The starting design is a 64-residue minibinder that lays two helices across the β-strands of bacterial single-stranded DNA-binding protein.

Target: MAFSLNKIMLIGNLGQDAETRFTTNNVSVTNFSVATTHSYKGKDGNWVNETTWHNCVSFNLSDYFKDALKKGKKFYVEGRLTKRDYTDKEGIKRYSTDVFVEKLIPLESSGGADSNYSQENSDSASNPVADDDDLPF

Starting design: NPPKTRAQYDARMDELEQIYYRSRREMFEALGAGDPAGFEAAQREFMDALIQMVDLRLEWLAAQ

This is the structural model for those sequences.
């Protein structure tokens, strides 16, 4: 029997509010995008910022996190990386990657009065994803 | 109607996956372009495909 490790860890900010829907089989599905930025000094001596967007999917996420995953908020995201190729309508082969979330930790704990939803963030709940081998990913 | 054969299941899943990956690419394009309306439209397509994929798999497993 062989074993492996598939784990990706990200810290970044949400690009838009997360969206949650329920399947007819009562599985909740939550989707959000996380931005990470890599900064380096370019060939001309100027600083360059490169933003990478990561598509994240979580199943059966608790209501706490559904309310916490708002545009601009910072999160630690941990999960499985999936990669799939496909051929589009024009015959062009394309590649995509997704993060299937196993752990979320809100990192915004500022005392600002601008969000009532952040009160629960300081508890650092880390159990957002039910592992369900019956799901398609 | 749930698929009755493995081939029917695979064919339907392949159709949904094509929509899933195309809409996901459109979401990233909208984020890069700063286009919230485009992002929301693409995300709807993405979530519609994903929801159907989950239901299809659960129905298939229940029929085994």
């Amino acid at each position: 029997m062989a074993f492996s490790l598939n784990k990706i860890m990200l810290i970044g900010n949400l690009g838009q509010d997360a969206e949650t829907r329920f399947t007819t089989n009562n599985v909740s599905v939550t989707n959000f995008s996380v931005a990470t930025t890599h900064s380096y000094k370019g060939k001309d001596g100027n600083w360059v910022n490169e933003t990478t967007w990561h598509n994240c999917v979580s199943f059966n996420l608790s209501d706490y996190f559904k309310d916490a995953l708002k545009k601009g908020k910072k999160f630690y995201v941990e999960g499985r990386l999936t990669k799939r190729d496909y051929t589009d309508k024009e015959g062009i082969k394309r590649y995509s990657t997704d993060v299937f979330v196993e752990k979320l930790i809100p990192l915004e704990s500022s005392g600002g009065a601008d969000s009532n939803y952040s009160q629960e963030n300081s508890d650092s709940a880390s159990n957002p994803v039910a592992d369900d081998d019956d799901l398609p990913f | 109607n749930p698929p009755k054969t493995r081939a029917q299941y695979d064919a339907r899943m392949d159709e949904l996956e094509q929509i899933y990956y195309r809409s996901r690419r459109e979401m990233f394009e909208a984020l890069g372009a700063g286009d919230p309306a485009g992002f929301e439209a693409a995300q709807r397509e993405f979530m519609d495909a994903l929801i159907q994929m989950v239901d299809l798999r659960l129905e298939w497993l229940a029929a085994q």

On the binder's first helix, Arg24 forms a salt bridge with target Asp98, Tyr21 rests against target Arg84, Tyr86 and Ser96, and Phe28 and Leu31 meet target Trp53. On the second, Phe46, Met47, Leu50, Ile51 and Val54 cover a patch built around target Val27, Val29 and Val57. The binder's Asp55 hydrogen-bonds to target Thr23, Thr24 and Asn25, and its Arg57 reaches the target's acidic tail.

All structures here are modelled, and their binding effects are predicted rather than measured. Each trial makes substitutions in the baseline, the best binder so far.

## Trial 1: position 40

Consider arginine in place of Glu40. Does it raise, lower, or preserve binding to the target? It raises predicted binding.

Neither side chain makes a lasting target contact from this spot on the second helix, and binder Phe28 loses touch with target His54, so the contacts do not explain the gain. Arg40 enters the baseline.

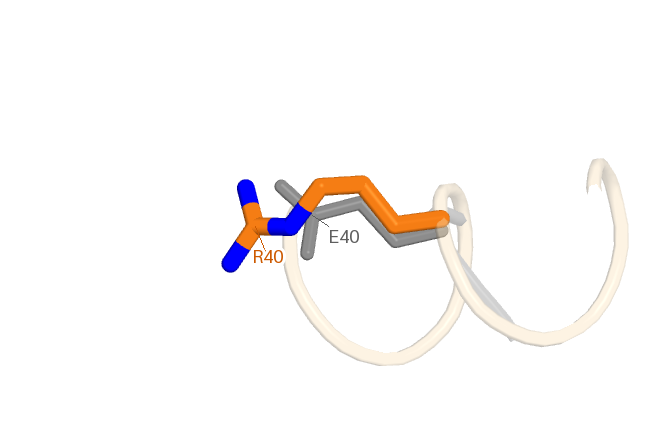
Arginine (orange) in place of Glu40 (gray), with no target residue, blue in other close-ups, near enough to be drawn. The close-ups each come from a single predicted structure, whose polar contacts are dashed; the description keeps to bonds found in a majority of the models.

## Trial 2: positions 17 and 57

Would a variant with aspartate in place of Glu17 and lysine in place of Arg57 bind more weakly than the baseline, or more strongly? Probably neither; the predictions are roughly equal.

Both substitutions conserve charge. Asp17 forms a salt bridge with target Arg84, while Lys57 stays against the target's tail, keeping the backbone hydrogen bond to Leu135 but not those to Asp133 and Asp134. Gains and losses may cancel, and the baseline stands.

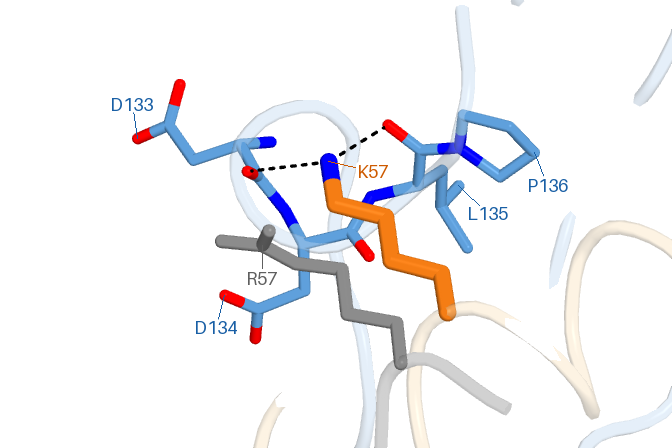
Lysine in place of Arg57, with target Asp133 through Pro136.

## Trial 3: positions 39, 54 and 57

What's the likely effect of tryptophan in place of Phe39, alanine in place of Val54 and glutamate in place of Arg57? A large predicted loss in binding.

The variant cannot be placed reliably on the target, leaving only the old contacts as clues. Alanine would reduce the packing against target Thr23 and Val27, glutamate would face the acidic tail, and tryptophan might crowd target Gln16. No single cause is isolated, and none of the substitutions is kept.

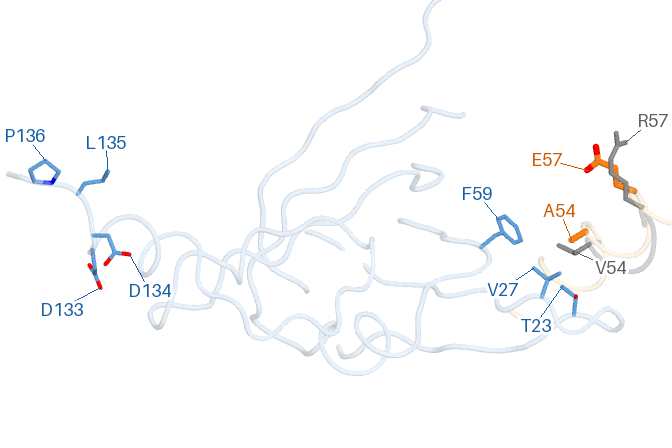
Glutamate in place of Arg57 and alanine in place of Val54, with target Thr23, Val27 and Asp133 through Pro136.

## Trial 4: positions 28 and 51

Consider methionine in place of Phe28 and leucine in place of Ile51. Do they raise, lower, or preserve binding? They raise predicted binding greatly.

Met28 keeps the contact with target Trp53 and also reaches target Asn55. Leu51 meets target Arg21, Thr23 and Val29, just as isoleucine does. A flexible chain or a shifted branch point may fit these strands more closely, though the two effects cannot be separated. Both join the baseline.

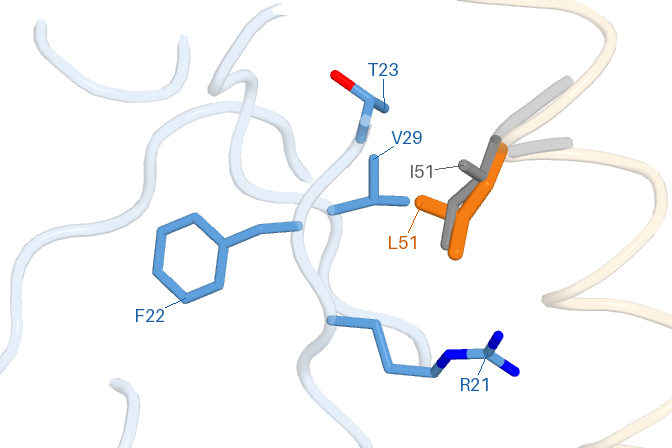
Leucine in place of Ile51, with target Arg21, Phe22, Thr23 and Val29.

## Trial 5: position 40

Would leucine in place of Arg40 make binding weaker or stronger? Probably neither; it is computed to be about equal.

Arginine only grazes target Gln16 and Asp17, and leucine finds no regular partner. Since a neutral residue does as well, the first trial's gain may come from removing glutamate's negative charge. Arg40 stays.

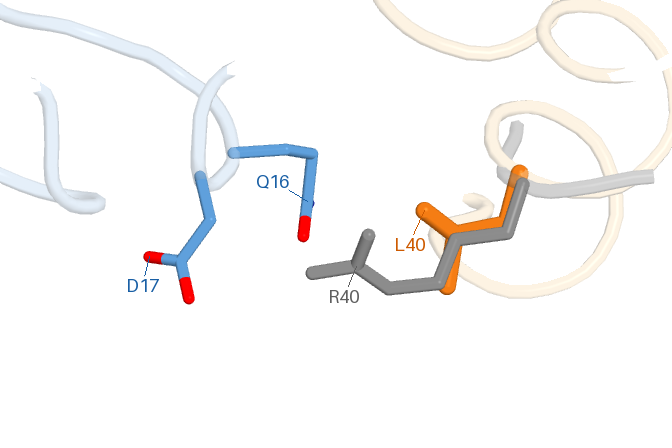
Leucine in place of Arg40, with target Gln16 and Asp17.

## Trial 6: positions 21, 24 and 54

What's the likely effect of glutamate in place of Tyr21, glutamine in place of Arg24 and threonine in place of Val54? A steep loss in predicted binding.

The binder shifts, and none of the new side chains holds on to the target. Gone are the tyrosine's packing, the salt bridge to target Asp98 and the valine's nonpolar contacts. Disturbing both helices at once probably unseats the design, and the baseline is unchanged.

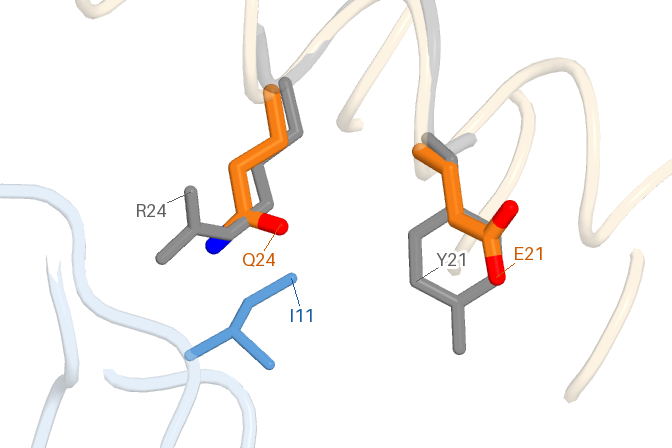
Glutamine in place of Arg24 and glutamate in place of Tyr21, with the old binder overlaid on the new pose and target Ile11 drawn.

## Trial 7: positions 21, 31 and 46

Consider glutamate in place of Tyr21, lysine in place of Leu31 and isoleucine in place of Phe46. Does binding rise, fall, or hold? It is predicted to fall sharply.

No dependable arrangement of the complex emerges. Charged groups replace side chains lying against target Tyr86 and Trp53, and the ring over target Val57 disappears. Glu21 features in the previous trial too, which makes it a suspect, but it is never tested alone. The variant is dropped.

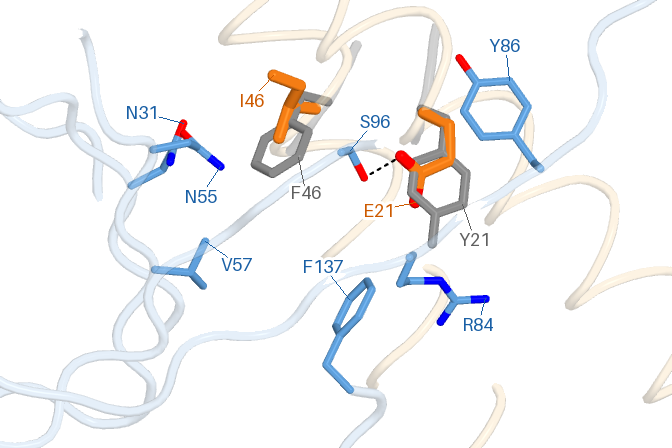
Glutamate in place of Tyr21 and isoleucine in place of Phe46, with target Asn31, Val57, Arg84, Tyr86 and Ser96.

## Trial 8: position 46

Would the variant with histidine in place of Phe46 bind more weakly or more strongly? More weakly, by prediction.

Histidine gives up the packing against target Asn31 and Val57 for a hydrogen bond to target Asn55. That bond apparently does not repay the loss of a larger, nonpolar ring. Phe46 remains.

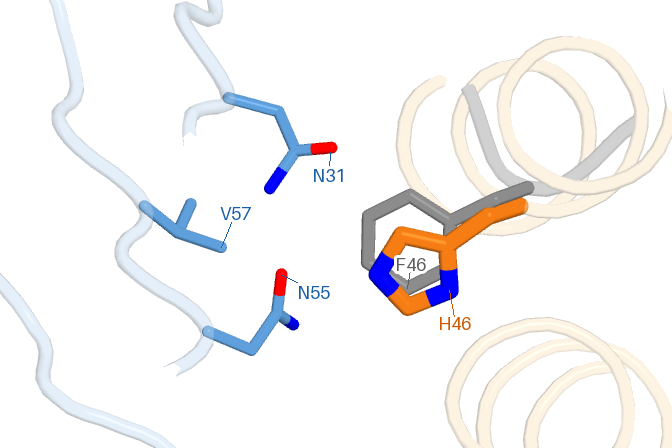
Histidine in place of Phe46, with target Asn31, Asn55 and Val57.

## Trial 9: positions 36 and 54

What's the likely effect of tyrosine in place of Pro36 and leucine in place of Val54? A loss in modelled binding.

Tyr36 settles against target Gln16, which proline only brushes. Leu54 trades target Val27 and Phe59 for Phe137, and neighbouring binder Asp55 loses its hold on target Thr23. Leucine may be too long for this site, though removing proline could also matter. Neither is retained.

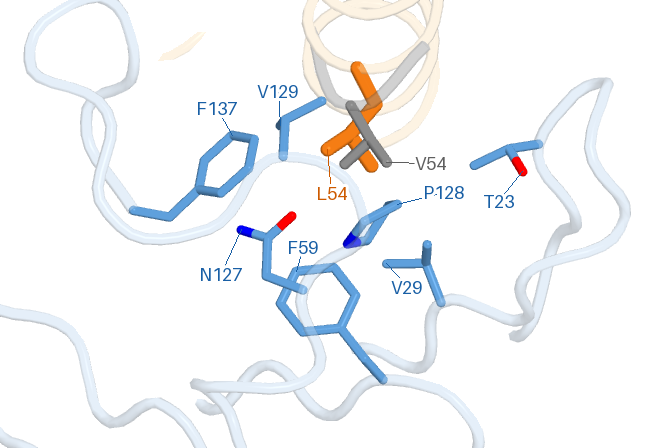
Leucine in place of Val54, with target Thr23, Val29, Phe59 and Phe137.

## Trial 10: positions 55 and 61

Consider serine in place of Asp55 and valine in place of Leu61. Do they raise, lower, or preserve binding? They lower predicted binding.

Aspartate's carboxylate hydrogen-bonds to side chains and backbone along target Thr23 to Asn25, which the shorter serine scarcely reaches. Position 61 has little contact either way, so losing that network is the likelier cause. The baseline stands.

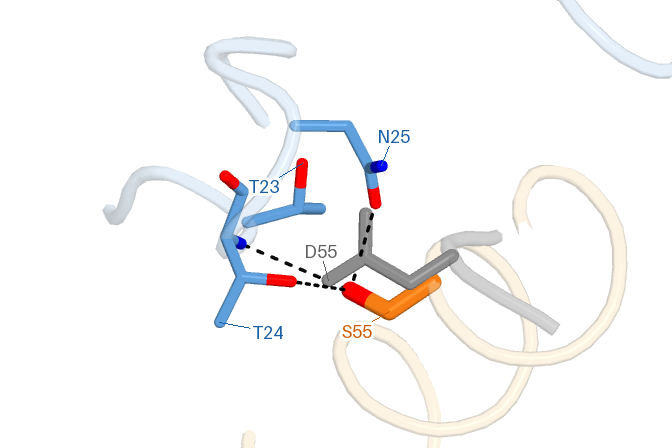
Serine in place of Asp55, with target Thr23, Thr24 and Asn25.

## Trial 11: positions 17, 59 and 61

Would arginine in place of Glu17, asparagine in place of Glu59 and glutamate in place of Leu61 make binding weaker or stronger? Stronger, according to the prediction.

Arg17 forfeits the salt bridge and puts a like charge near target Arg84, yet it hydrogen-bonds to the backbone of target Pro136 and Phe137. Asn59 turns a glancing contact into a hydrogen bond with target Asn25, while Glu61 has no consistent partner. The new bonds may outweigh the repulsion. All three substitutions carry forward.

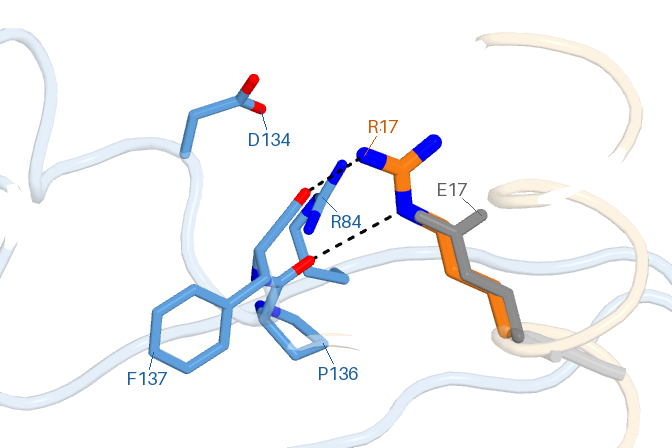
Arginine in place of Glu17, with target Arg84, Asp134, Pro136 and Phe137.

## Trial 12: positions 17 and 22

What's the likely effect of glutamate in place of both Arg17 and Arg22? No real change is predicted.

Glu17 leans on target Pro136 without arginine's backbone bonds, and position 22 stays at the fringe near target Tyr86. This cautions against crediting Arg17 alone for the previous gain. The baseline keeps both arginines.

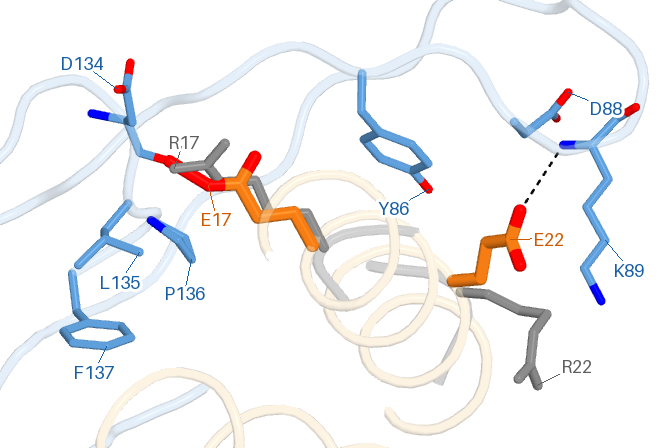
Glutamate in place of Arg17 and Arg22, with target Tyr86, Asp88, Lys89 and Asp134 through Phe137.

## Trial 13: positions 24, 51 and 54

Consider lysine in place of Arg24, tyrosine in place of Leu51 and methionine in place of Val54. Does binding rise, fall, or hold? Predicted binding falls a long way.

Lys24 keeps the salt bridge to target Asp98. Tyr51, however, loses leucine's close fit against target Arg21, Thr23 and Val29, and Met54 leaves target Val27 for Val29 and Phe59. Too much bulk on the second helix is a plausible cause. The variant is set aside.

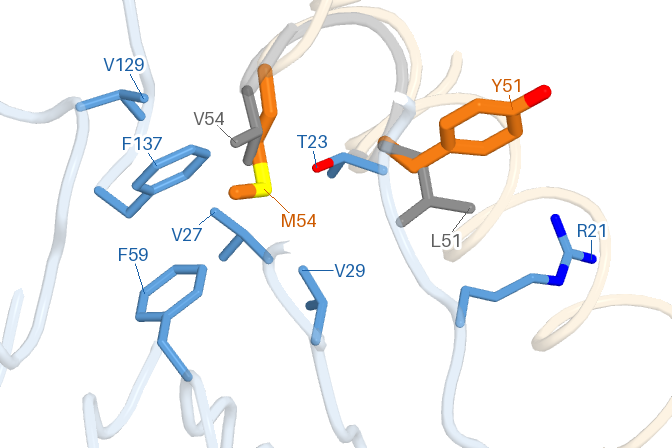
Methionine in place of Val54 and tyrosine in place of Leu51, with target Arg21, Thr23, Val27, Val29 and Phe59.

## Trial 14: positions 44, 47 and 61

Would lysine in place of Arg44, glycine in place of Met47 and lysine in place of Glu61 make binding weaker or stronger? Much weaker, as modelled.

Methionine spans target Glu19, Arg21, Val29 and Asn31. Glycine leaves that surface largely bare and tends to destabilize helices, so it probably contributes. Lys44 also brings positive charge near target Arg21, despite a backbone hydrogen bond to it, while Lys61 only skims the tail. None is adopted.

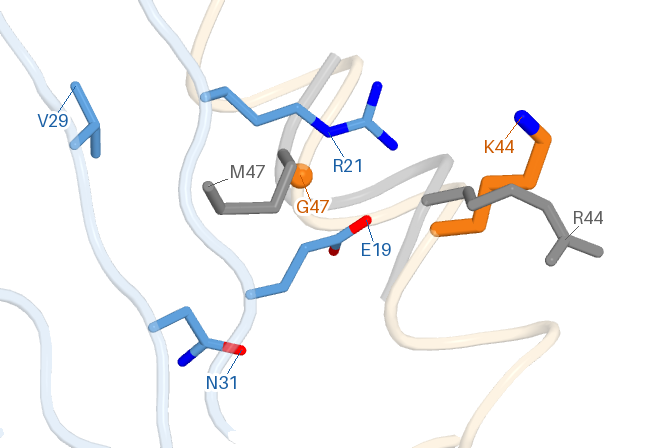
Glycine in place of Met47 and lysine in place of Arg44, with target Glu19, Arg21, Val29 and Asn31.

## Trial 15: positions 31, 47 and 57

What's the likely effect of serine in place of Leu31, leucine in place of Met47 and tyrosine in place of Arg57? A large loss in computed binding.

Ser31 lets go of target Trp53, Leu47 retains methionine's partners, and position 57 moves from target Phe137 to Val129 and Leu135. Uncovering the tryptophan may be costly, although the other substitutions could share the blame. The baseline holds.

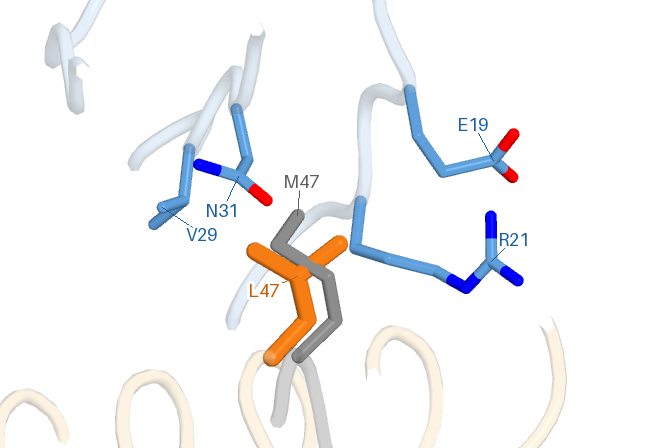
Leucine in place of Met47, with target Glu19, Arg21, Val29 and Asn31.

## Trial 16: positions 24 and 54

Consider asparagine in place of Arg24 and isoleucine in place of Val54. Do they raise, lower, or preserve binding? They are predicted to preserve it.

Asn24 lacks the salt bridge but hydrogen-bonds to target Ser96, Asp98 and the backbone of Thr97, suggesting that charge is not essential here. Ile54, β-branched like valine, keeps the same partners. The baseline is unchanged.

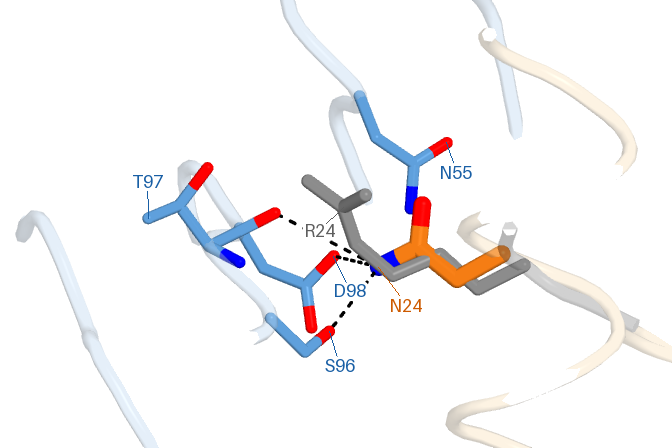
Asparagine in place of Arg24, with target Asn55, Ser96, Thr97 and Asp98.

## What the target wants

The best design overall comes from trial 11 and is predicted to bind far better than the start. It carries the substitutions Arg17, Met28, Arg40, Leu51, Asn59 and Glu61.

Final design: NPPKTRAQYDARMDELRQIYYRSRREMMEALGAGDPAGFRAAQREFMDALLQMVDLRLNWEAAQ

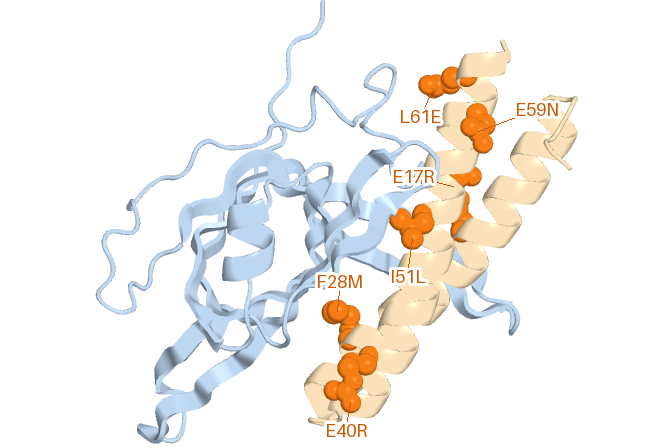
The final complex, with the target pale blue, the binder pale orange and side chains that differ from the start as orange spheres.

On the binder's first helix, the predictions favor keeping Tyr21, a side chain at 24 that hydrogen-bonds along target Ser96 to Asp98, and nonpolar Met28 and Leu31 against target Trp53. On the second, they favor closely fitted hydrophobic residues over the target's valines: phenylalanine at 46, methionine at 47, leucine at 51, and valine or isoleucine at 54. Beside these, Asp55 and Asn59 supply hydrogen bonds around target Asn25. Positions 17 and 22 appear tolerant, as does 40 once its glutamate is gone.

The predictions disfavor histidine at 46. Less certainly, because these substitutions come in groups, they also disfavor charged or small polar residues at 21 and 31, glycine at 47, tyrosine at 51, serine at 55, glutamate at 57, and smaller, longer or polar side chains at 54.